Side-chain replacements in a nanobody against a nucleotidyltransferase family protein

The starting design is a 113-residue nanobody (VHH) that sits against a mostly helical surface of its target, a nucleotidyltransferase family protein from Actinomycetes. Nothing here is measured: every structure and every effect on binding is a computed prediction.

Target sequence: MRPSVLLRARRDEVLAALARIGAKDPWVFGSVARGEDDPGSDLDLLVTFPPDADIVTLLTLEEELAKILTVPVDVVSSGSSGRVLDRARAEAVPL

Starting binder sequence: EVQLVESGGGVVQPGGSLRLSCVASRITVSDGAMAWYRQTPGNQRDWLATITSRGKLVYADSVKGRFTVSRDNAKNTVYLQMNSLRPEDTALYYCRDLLGGYWGQGTLVTVSS

Structure prediction before any mutation:
């Protein structure tokens, strides 16, 4: 099943997971945002983390969301910098 | 009822190697992310490495290139291979189930000349 379909079905669970860690402003980018996802696609998220979050917070969230959605999830922090963030911002749509 | 049991700690000379094991009970190590931490007296536990359910490997800068995390799903075991050990690696080493928040009891590694 495509990640776009799974995300629509499980949206409230995804939002609850973000809220538990204080993450906010979730955006989707990549193939899902472009309407080009297939069953092998990952879900790409752009997320704003609280100031005290670290790499373990991010990895734990990726793991939790992958469990909820049953697809791989890649999370990019809005506080990062570089070409990946630039591309994410250019195509991102709200969750 | 969830148990994580570390073993393989010991005394080793600088430059030496050790392999730590973490055997899990009542959880499956491949169902979530498993991590290694270490702790010195008077300090918080420091994250070292993670293996995710899908096999992604992430390391702290302090150990990258020297430590390797791996998993044997048939034995429900996570490993930490530690090479090029230094005196500052002396610590109590813990494994942790990140999603469940469970910790092992720790295994002591002493690196001394």

Numbering is sequential along each chain and follows no antibody scheme. At the hydrophobic end of the target helix, the binder's framework W47 rests on target I55 and V56, its CDR3 L98 on target V56, and its CDR2 T50 and V58 on target L59. Further along, the helix turns acidic. Target E63 lies against binder A33 of CDR1 and hydrogen bonds to both the backbone and side chain of binder S53, while binder L99 covers target E63 and E64. Binder K56 forms a salt bridge with target E62, and binder R54 leans on target P72. Each variant is built on the best design so far, called the working design.

Once the T52R variant in CDR2 is considered, binding is expected to fall sharply relative to the starting design. The threonine only grazes target E63. Arginine forms salt bridges with target E62, E63 and D74 and hydrogen bonds to the backbone of target E62 and V73, while binder K56 loses its salt bridge. Confining and desolvating a long charged side chain may cost more than these contacts repay.

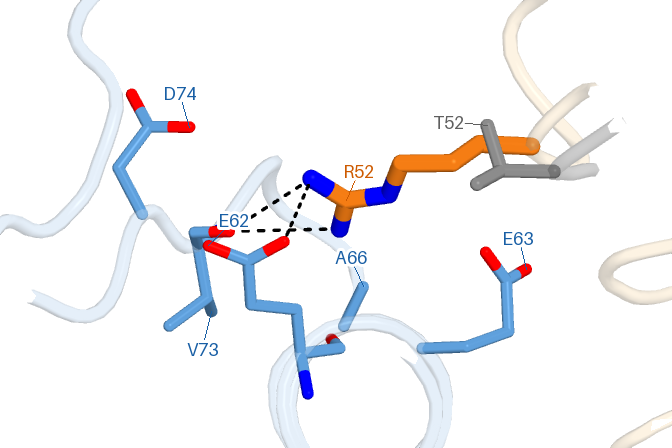
T52R is shown with target E62, E63, A66, V73 and D74, with the old side chain in gray, the new one in orange and target residues in blue. The close-ups each come from a single predicted structure, whose polar contacts are dashed; the text goes by what most predictions agree on, which may be fewer bonds.

Introducing A33V in CDR1 is predicted to lower binding greatly. Alanine fits against target E63, and with valine no reliable bound arrangement emerges. There is probably too little room for two extra methyl groups.

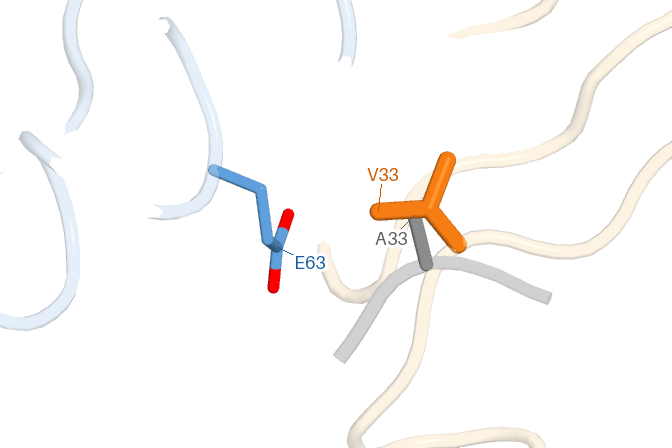
A33V is shown with target E63.

T50N in CDR2 renders the binder much less potent in the prediction. Threonine contacts target L59, whereas the variant cannot be placed with confidence. A polar amide is plausibly a poorer partner for leucine than a side chain bearing a methyl group.

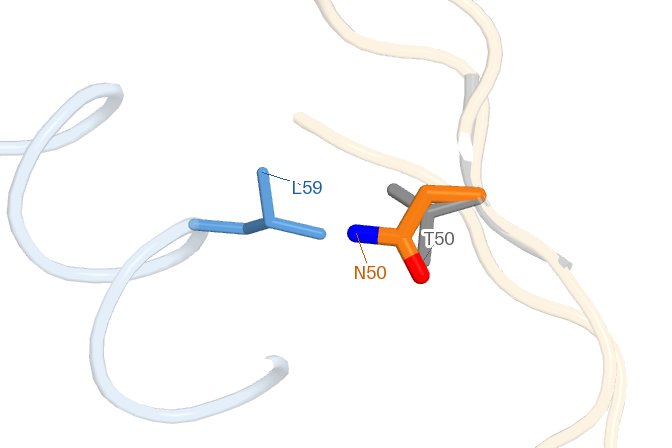
T50N is laid onto the earlier design's pose beside target L59.

Relative to the working design, A33H seems to strongly disfavor the modelled complex. Alanine's contact with target E63 gives way to an uncertain binding mode. Histidine and valine differ in chemistry but both outsize alanine, which points to crowding.

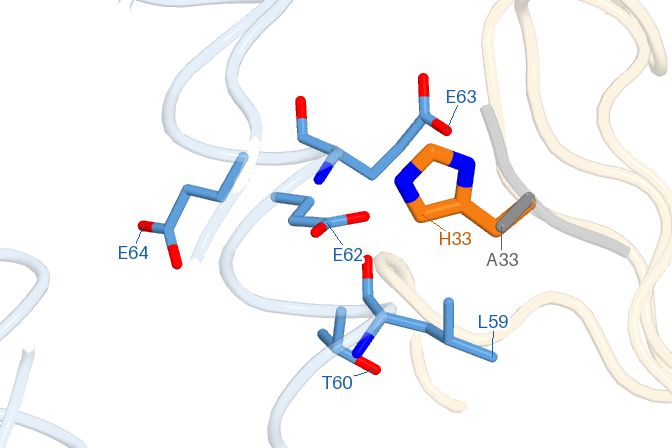
A33H is laid onto the earlier design's pose with target L59, T60, E62, E63 and E64.

With the K56Y variant in CDR2, binding is expected to decrease steeply. Lysine pairs with target E62, a salt bridge that neutral tyrosine cannot make. Lost charge or added bulk could be responsible, but the variant's position is too uncertain to tell.

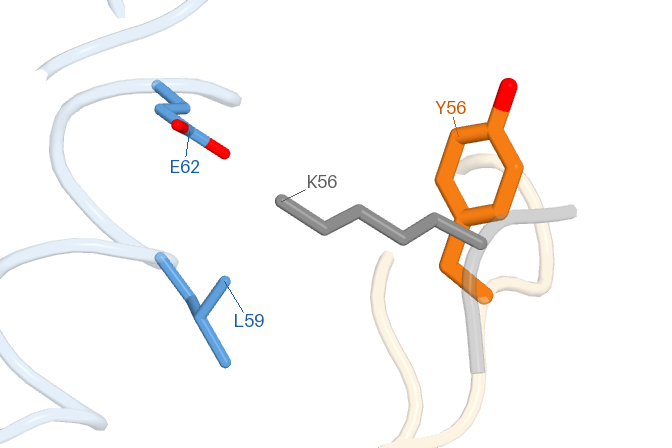
K56Y is shown with target L59 and E62.

Introducing R54K in CDR2 is predicted to leave binding about the same. Arginine lies against target P72, while lysine instead forms a salt bridge with target D74 on the neighboring strand. The two interactions appear to be of similar worth, and the starting sequence remains the working design.

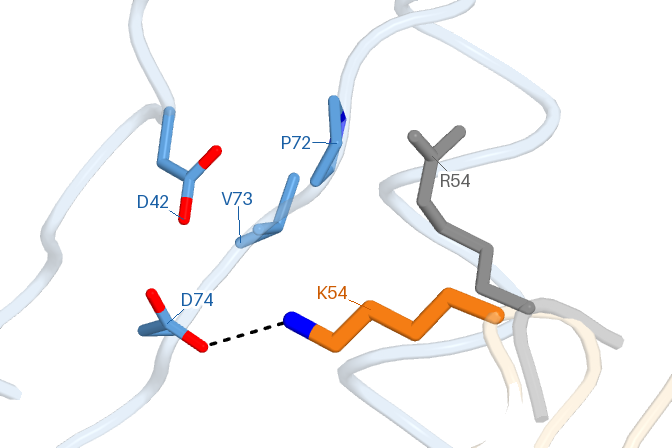
R54K is shown with target D42, P72, V73 and D74.

T52D is computed to render the binder far less potent. In place of a neutral threonine at the edge of target E63, aspartate puts a negative charge close to target E62 and E63. Repulsion is the likely cause, although the arginine variant warns that simply supplying the opposite charge is no remedy.

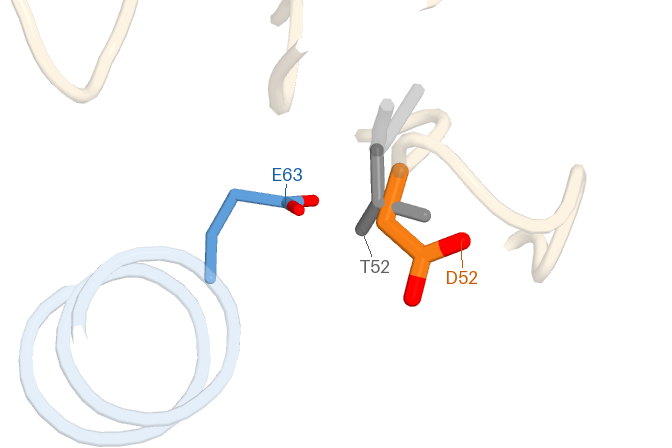
T52D is shown with target E63.

Relative to the working design, D31Q in CDR1 is predicted to favor complex formation, and it is carried forward. Aspartate only brushes target K67, and glutamine only brushes target E63. Elsewhere, binder R54 leaves target P72 for a salt bridge with target D74. R54K makes a similar exchange without benefit, so the contacts do not readily explain the gain. Removing a negative charge near an acidic surface may contribute.

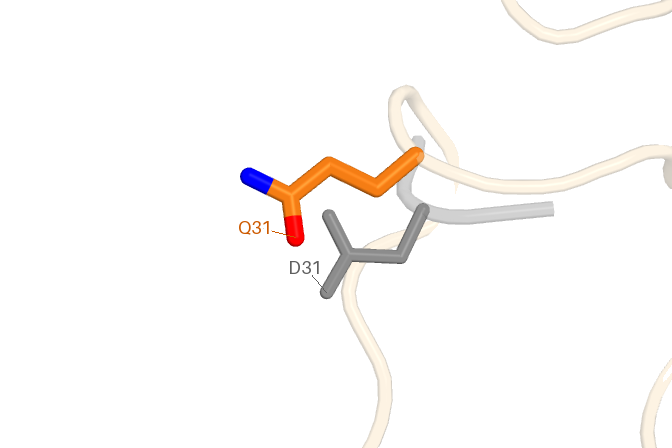
D31Q is shown alone, with no target residue close enough to be drawn.

Once T52H is added to the design carrying Q31, binding is expected to drop sharply. Threonine makes only a marginal contact with target E63, yet the histidine variant has no dependable placement. The ring may be hard to accommodate in the loop as it stands, and threonine stays.

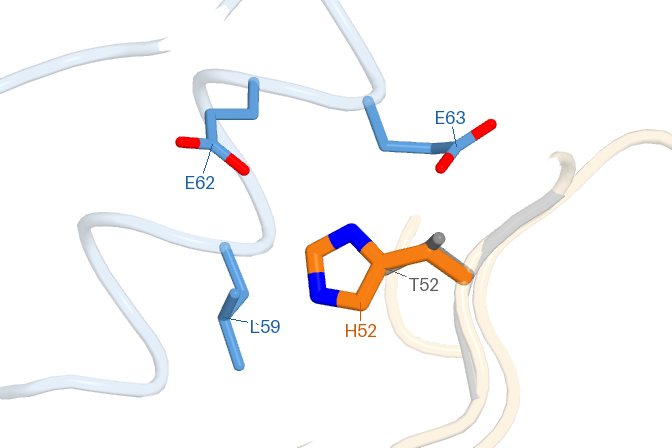
T52H is laid onto the earlier design's pose with target L59, E62 and E63.

Introducing L99D in CDR3 is predicted to weaken binding severely. Leucine lies across target E63 and E64, and the variant finds no convincing fit. Glutamates have nonpolar stems on which a leucine can rest, whereas aspartate would offer less surface and bring a like charge to both.

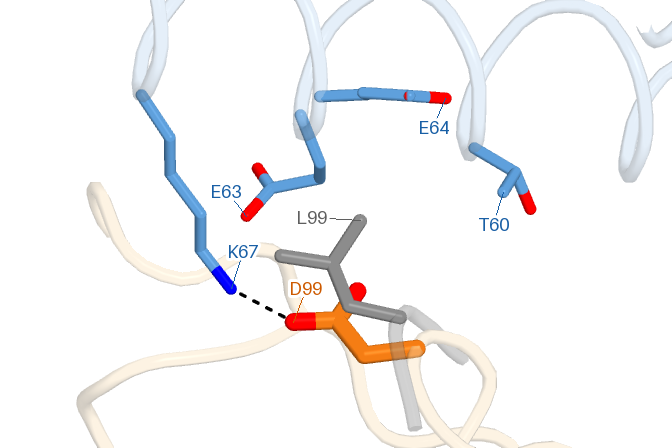
L99D is shown with target T60, E63, E64 and K67.

V58I in CDR2 renders the modelled binder much less potent. Valine sits against target L59, while isoleucine leaves the complex poorly defined. The replacement adds just one carbon and keeps the hydrophobic character, which suggests that the fit here is already tight.

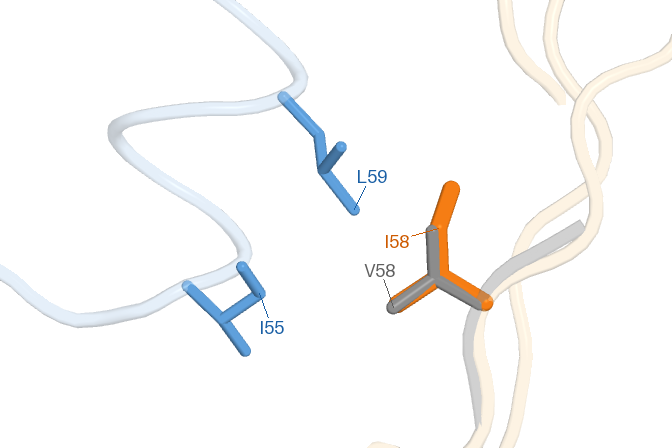
V58I is laid onto the earlier design's pose with target I55 and L59.

Relative to the working design, R54W seems to favor binding in the prediction, and it is kept alongside Q31. Arginine at this stage forms salt bridges with target D42 and D74. Tryptophan gives these up and lies against target T70, V71 and P72. Exposed salt bridges compete with water, so covering this patch beyond the helix with a broad ring may be worth more.

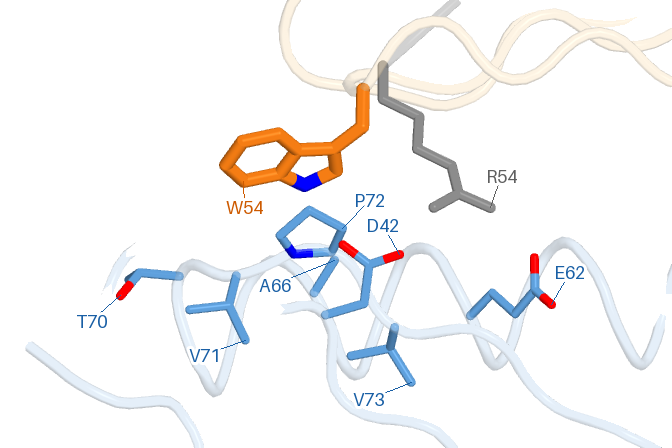
R54W is shown with target D42, E62, A66, T70, V71, P72 and V73.

With the K56E variant, binding is expected to fall far below that of the working design. The lysine paired with target E62 becomes a residue that would repel it, and the binder can no longer be positioned reliably. Together with K56Y, this suggests that a positive charge matters here.

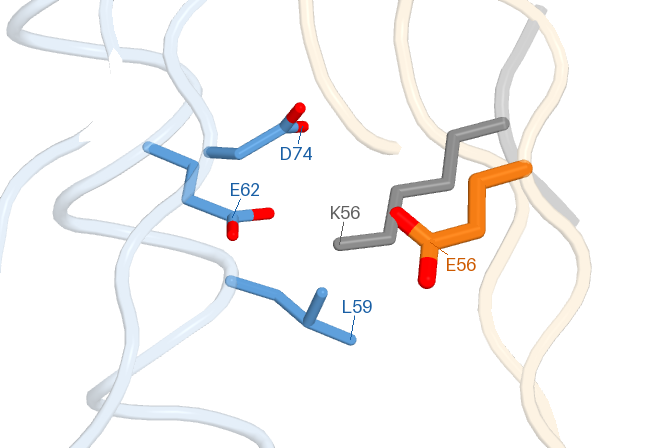
K56E is shown with target L59, E62 and D74.

Introducing T52H again, now on the design carrying Q31 and W54, is predicted to raise binding, and the histidine joins the working design. Where threonine skims target E63, histidine presses against target L59 and E62 and hydrogen bonds to target E62 and E63. Binder W54 shifts from target T70 and V71 onto the same two glutamates, and binder K56 loses its bridge to target E62. The only difference from the earlier T52H variant is tryptophan in place of arginine at position 54, so the two rings plausibly help each other settle against the helix. The effect of a replacement can reverse when a neighbor changes.

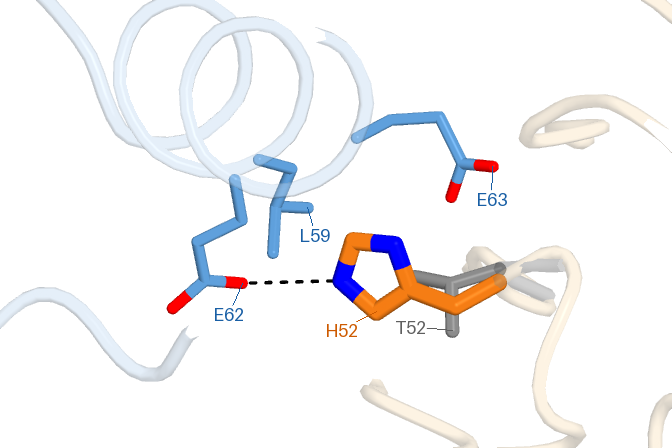
T52H is shown with target L59, E62 and E63.

A33V, repeated on this working design, is computed to make the binder far less potent. This time valine does rest on target E63, as alanine does, and binder K56 regains its bridge to target E62. These contacts do not account for the loss, though strain from the larger side chain would fit all three variants at this position.

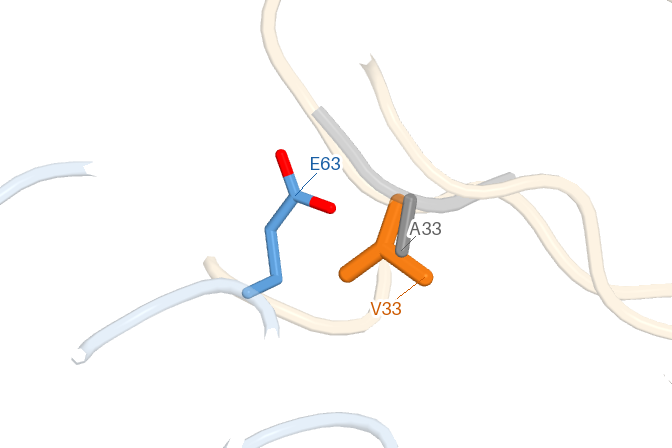
A33V is shown beside target E63.

Relative to the working design, W54D is predicted to strongly disfavor complex formation. Tryptophan now spans target E62, E63, A66 and P72, and with aspartate the binding mode becomes uncertain. The likely reasons are the loss of that broad contact and a negative charge near two glutamates.

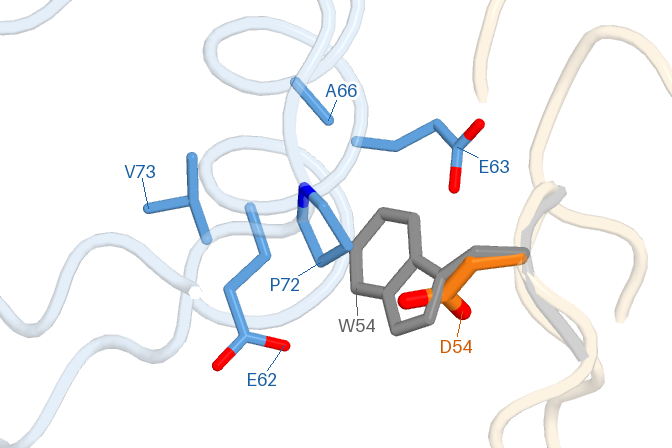
W54D is laid onto the earlier design's pose with target E62, E63, A66, P72 and V73.

Once the S53K variant in CDR2 is considered, binding is expected to decrease greatly. Serine holds target E63 through both its backbone and its hydroxyl, and the lysine variant yields no trustworthy arrangement. Lysine has the complementary charge but is probably too long to reproduce this close hydrogen bonding.

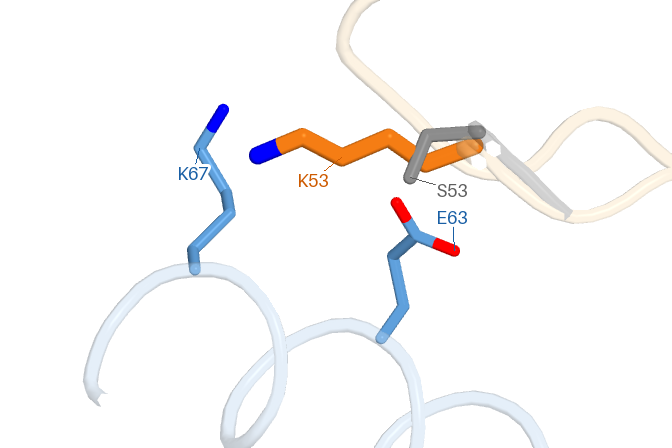
S53K is laid onto the earlier design's pose with target E63 and K67.

Introducing W54G is predicted to lower binding steeply. Glycine removes the ring that covers target E62, E63, A66 and P72, and the complex is again ill defined. Since no negative charge is added this time, the ring itself appears to matter, though glycine may also loosen the loop.

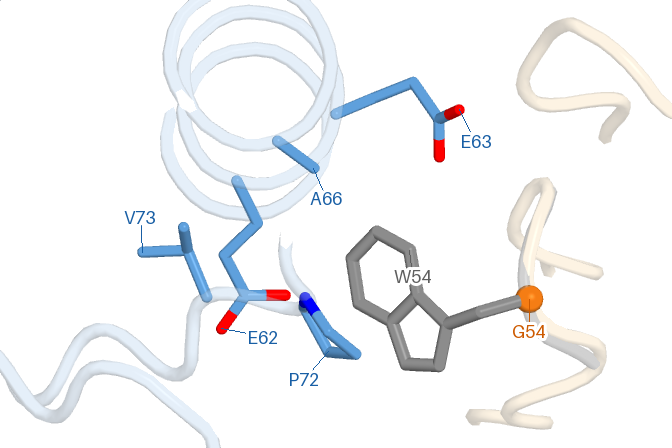
W54G is laid onto the earlier design's pose with target E62, E63, A66, P72 and V73.

G32K in CDR1 renders the binder less potent in the prediction and is not kept. Like glycine, lysine scarcely reaches target E63, and it gains no salt bridge. Binder T50 loses its contact with target L59, while binder L98 picks up target L59 and binder L99 picks up target T60. The replacement may shift the binder into a less favorable seat on the helix.

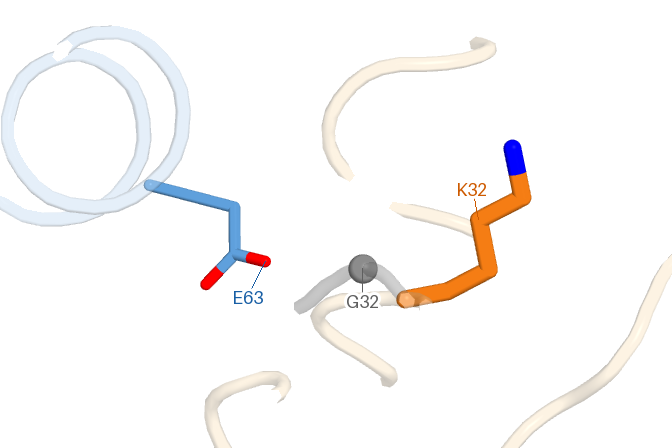
G32K is shown with target E63.

The best design overall carries D31Q, R54W and T52H. It is predicted to bind far better than the starting design, and its interface is modelled with confidence.

Final binder sequence: EVQLVESGGGVVQPGGSLRLSCVASRITVSQGAMAWYRQTPGNQRDWLATIHSWGKLVYADSVKGRFTVSRDNAKNTVYLQMNSLRPEDTALYYCRDLLGGYWGQGTLVTVSS

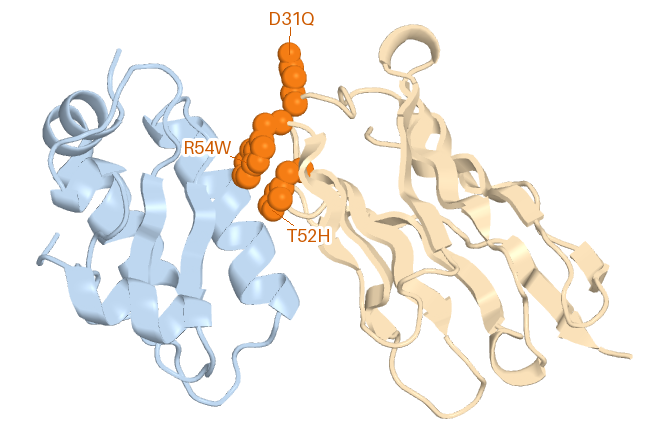
The whole final complex is shown with the target in pale blue, the binder in pale orange and the side chains that differ from the start as orange spheres.

At the hydrophobic end of the target helix, the predictions favor a close, largely nonpolar fit. Binder W47, T50, V58 and L98 together cover target I55, V56 and L59. Even modest replacements at binder positions 50 and 58 are costly, while W47 and L98 are untested.

Around target E63, the predictions favor a small alanine at binder position 33, a hydrogen-bonding serine at 53 and a nonpolar leucine at 99. They also favor a broad tryptophan at 54, reaching from the target's glutamates to its A66 and P72, and histidine at 52 when that tryptophan is present. Binder position 56 does best with lysine, which finally pairs with target D74, and position 31 does better with neutral glutamine than with aspartate.

The changes to avoid are new acidic side chains at binder positions 52, 54, 56 and 99, and extra bulk at 33 and 58. Adding positive charge at 32, 52 or 53 is disfavored too. Although this target surface is acidic, the predictions reward side chains that fit it closely and hydrogen bond to it more than those that merely oppose its charge.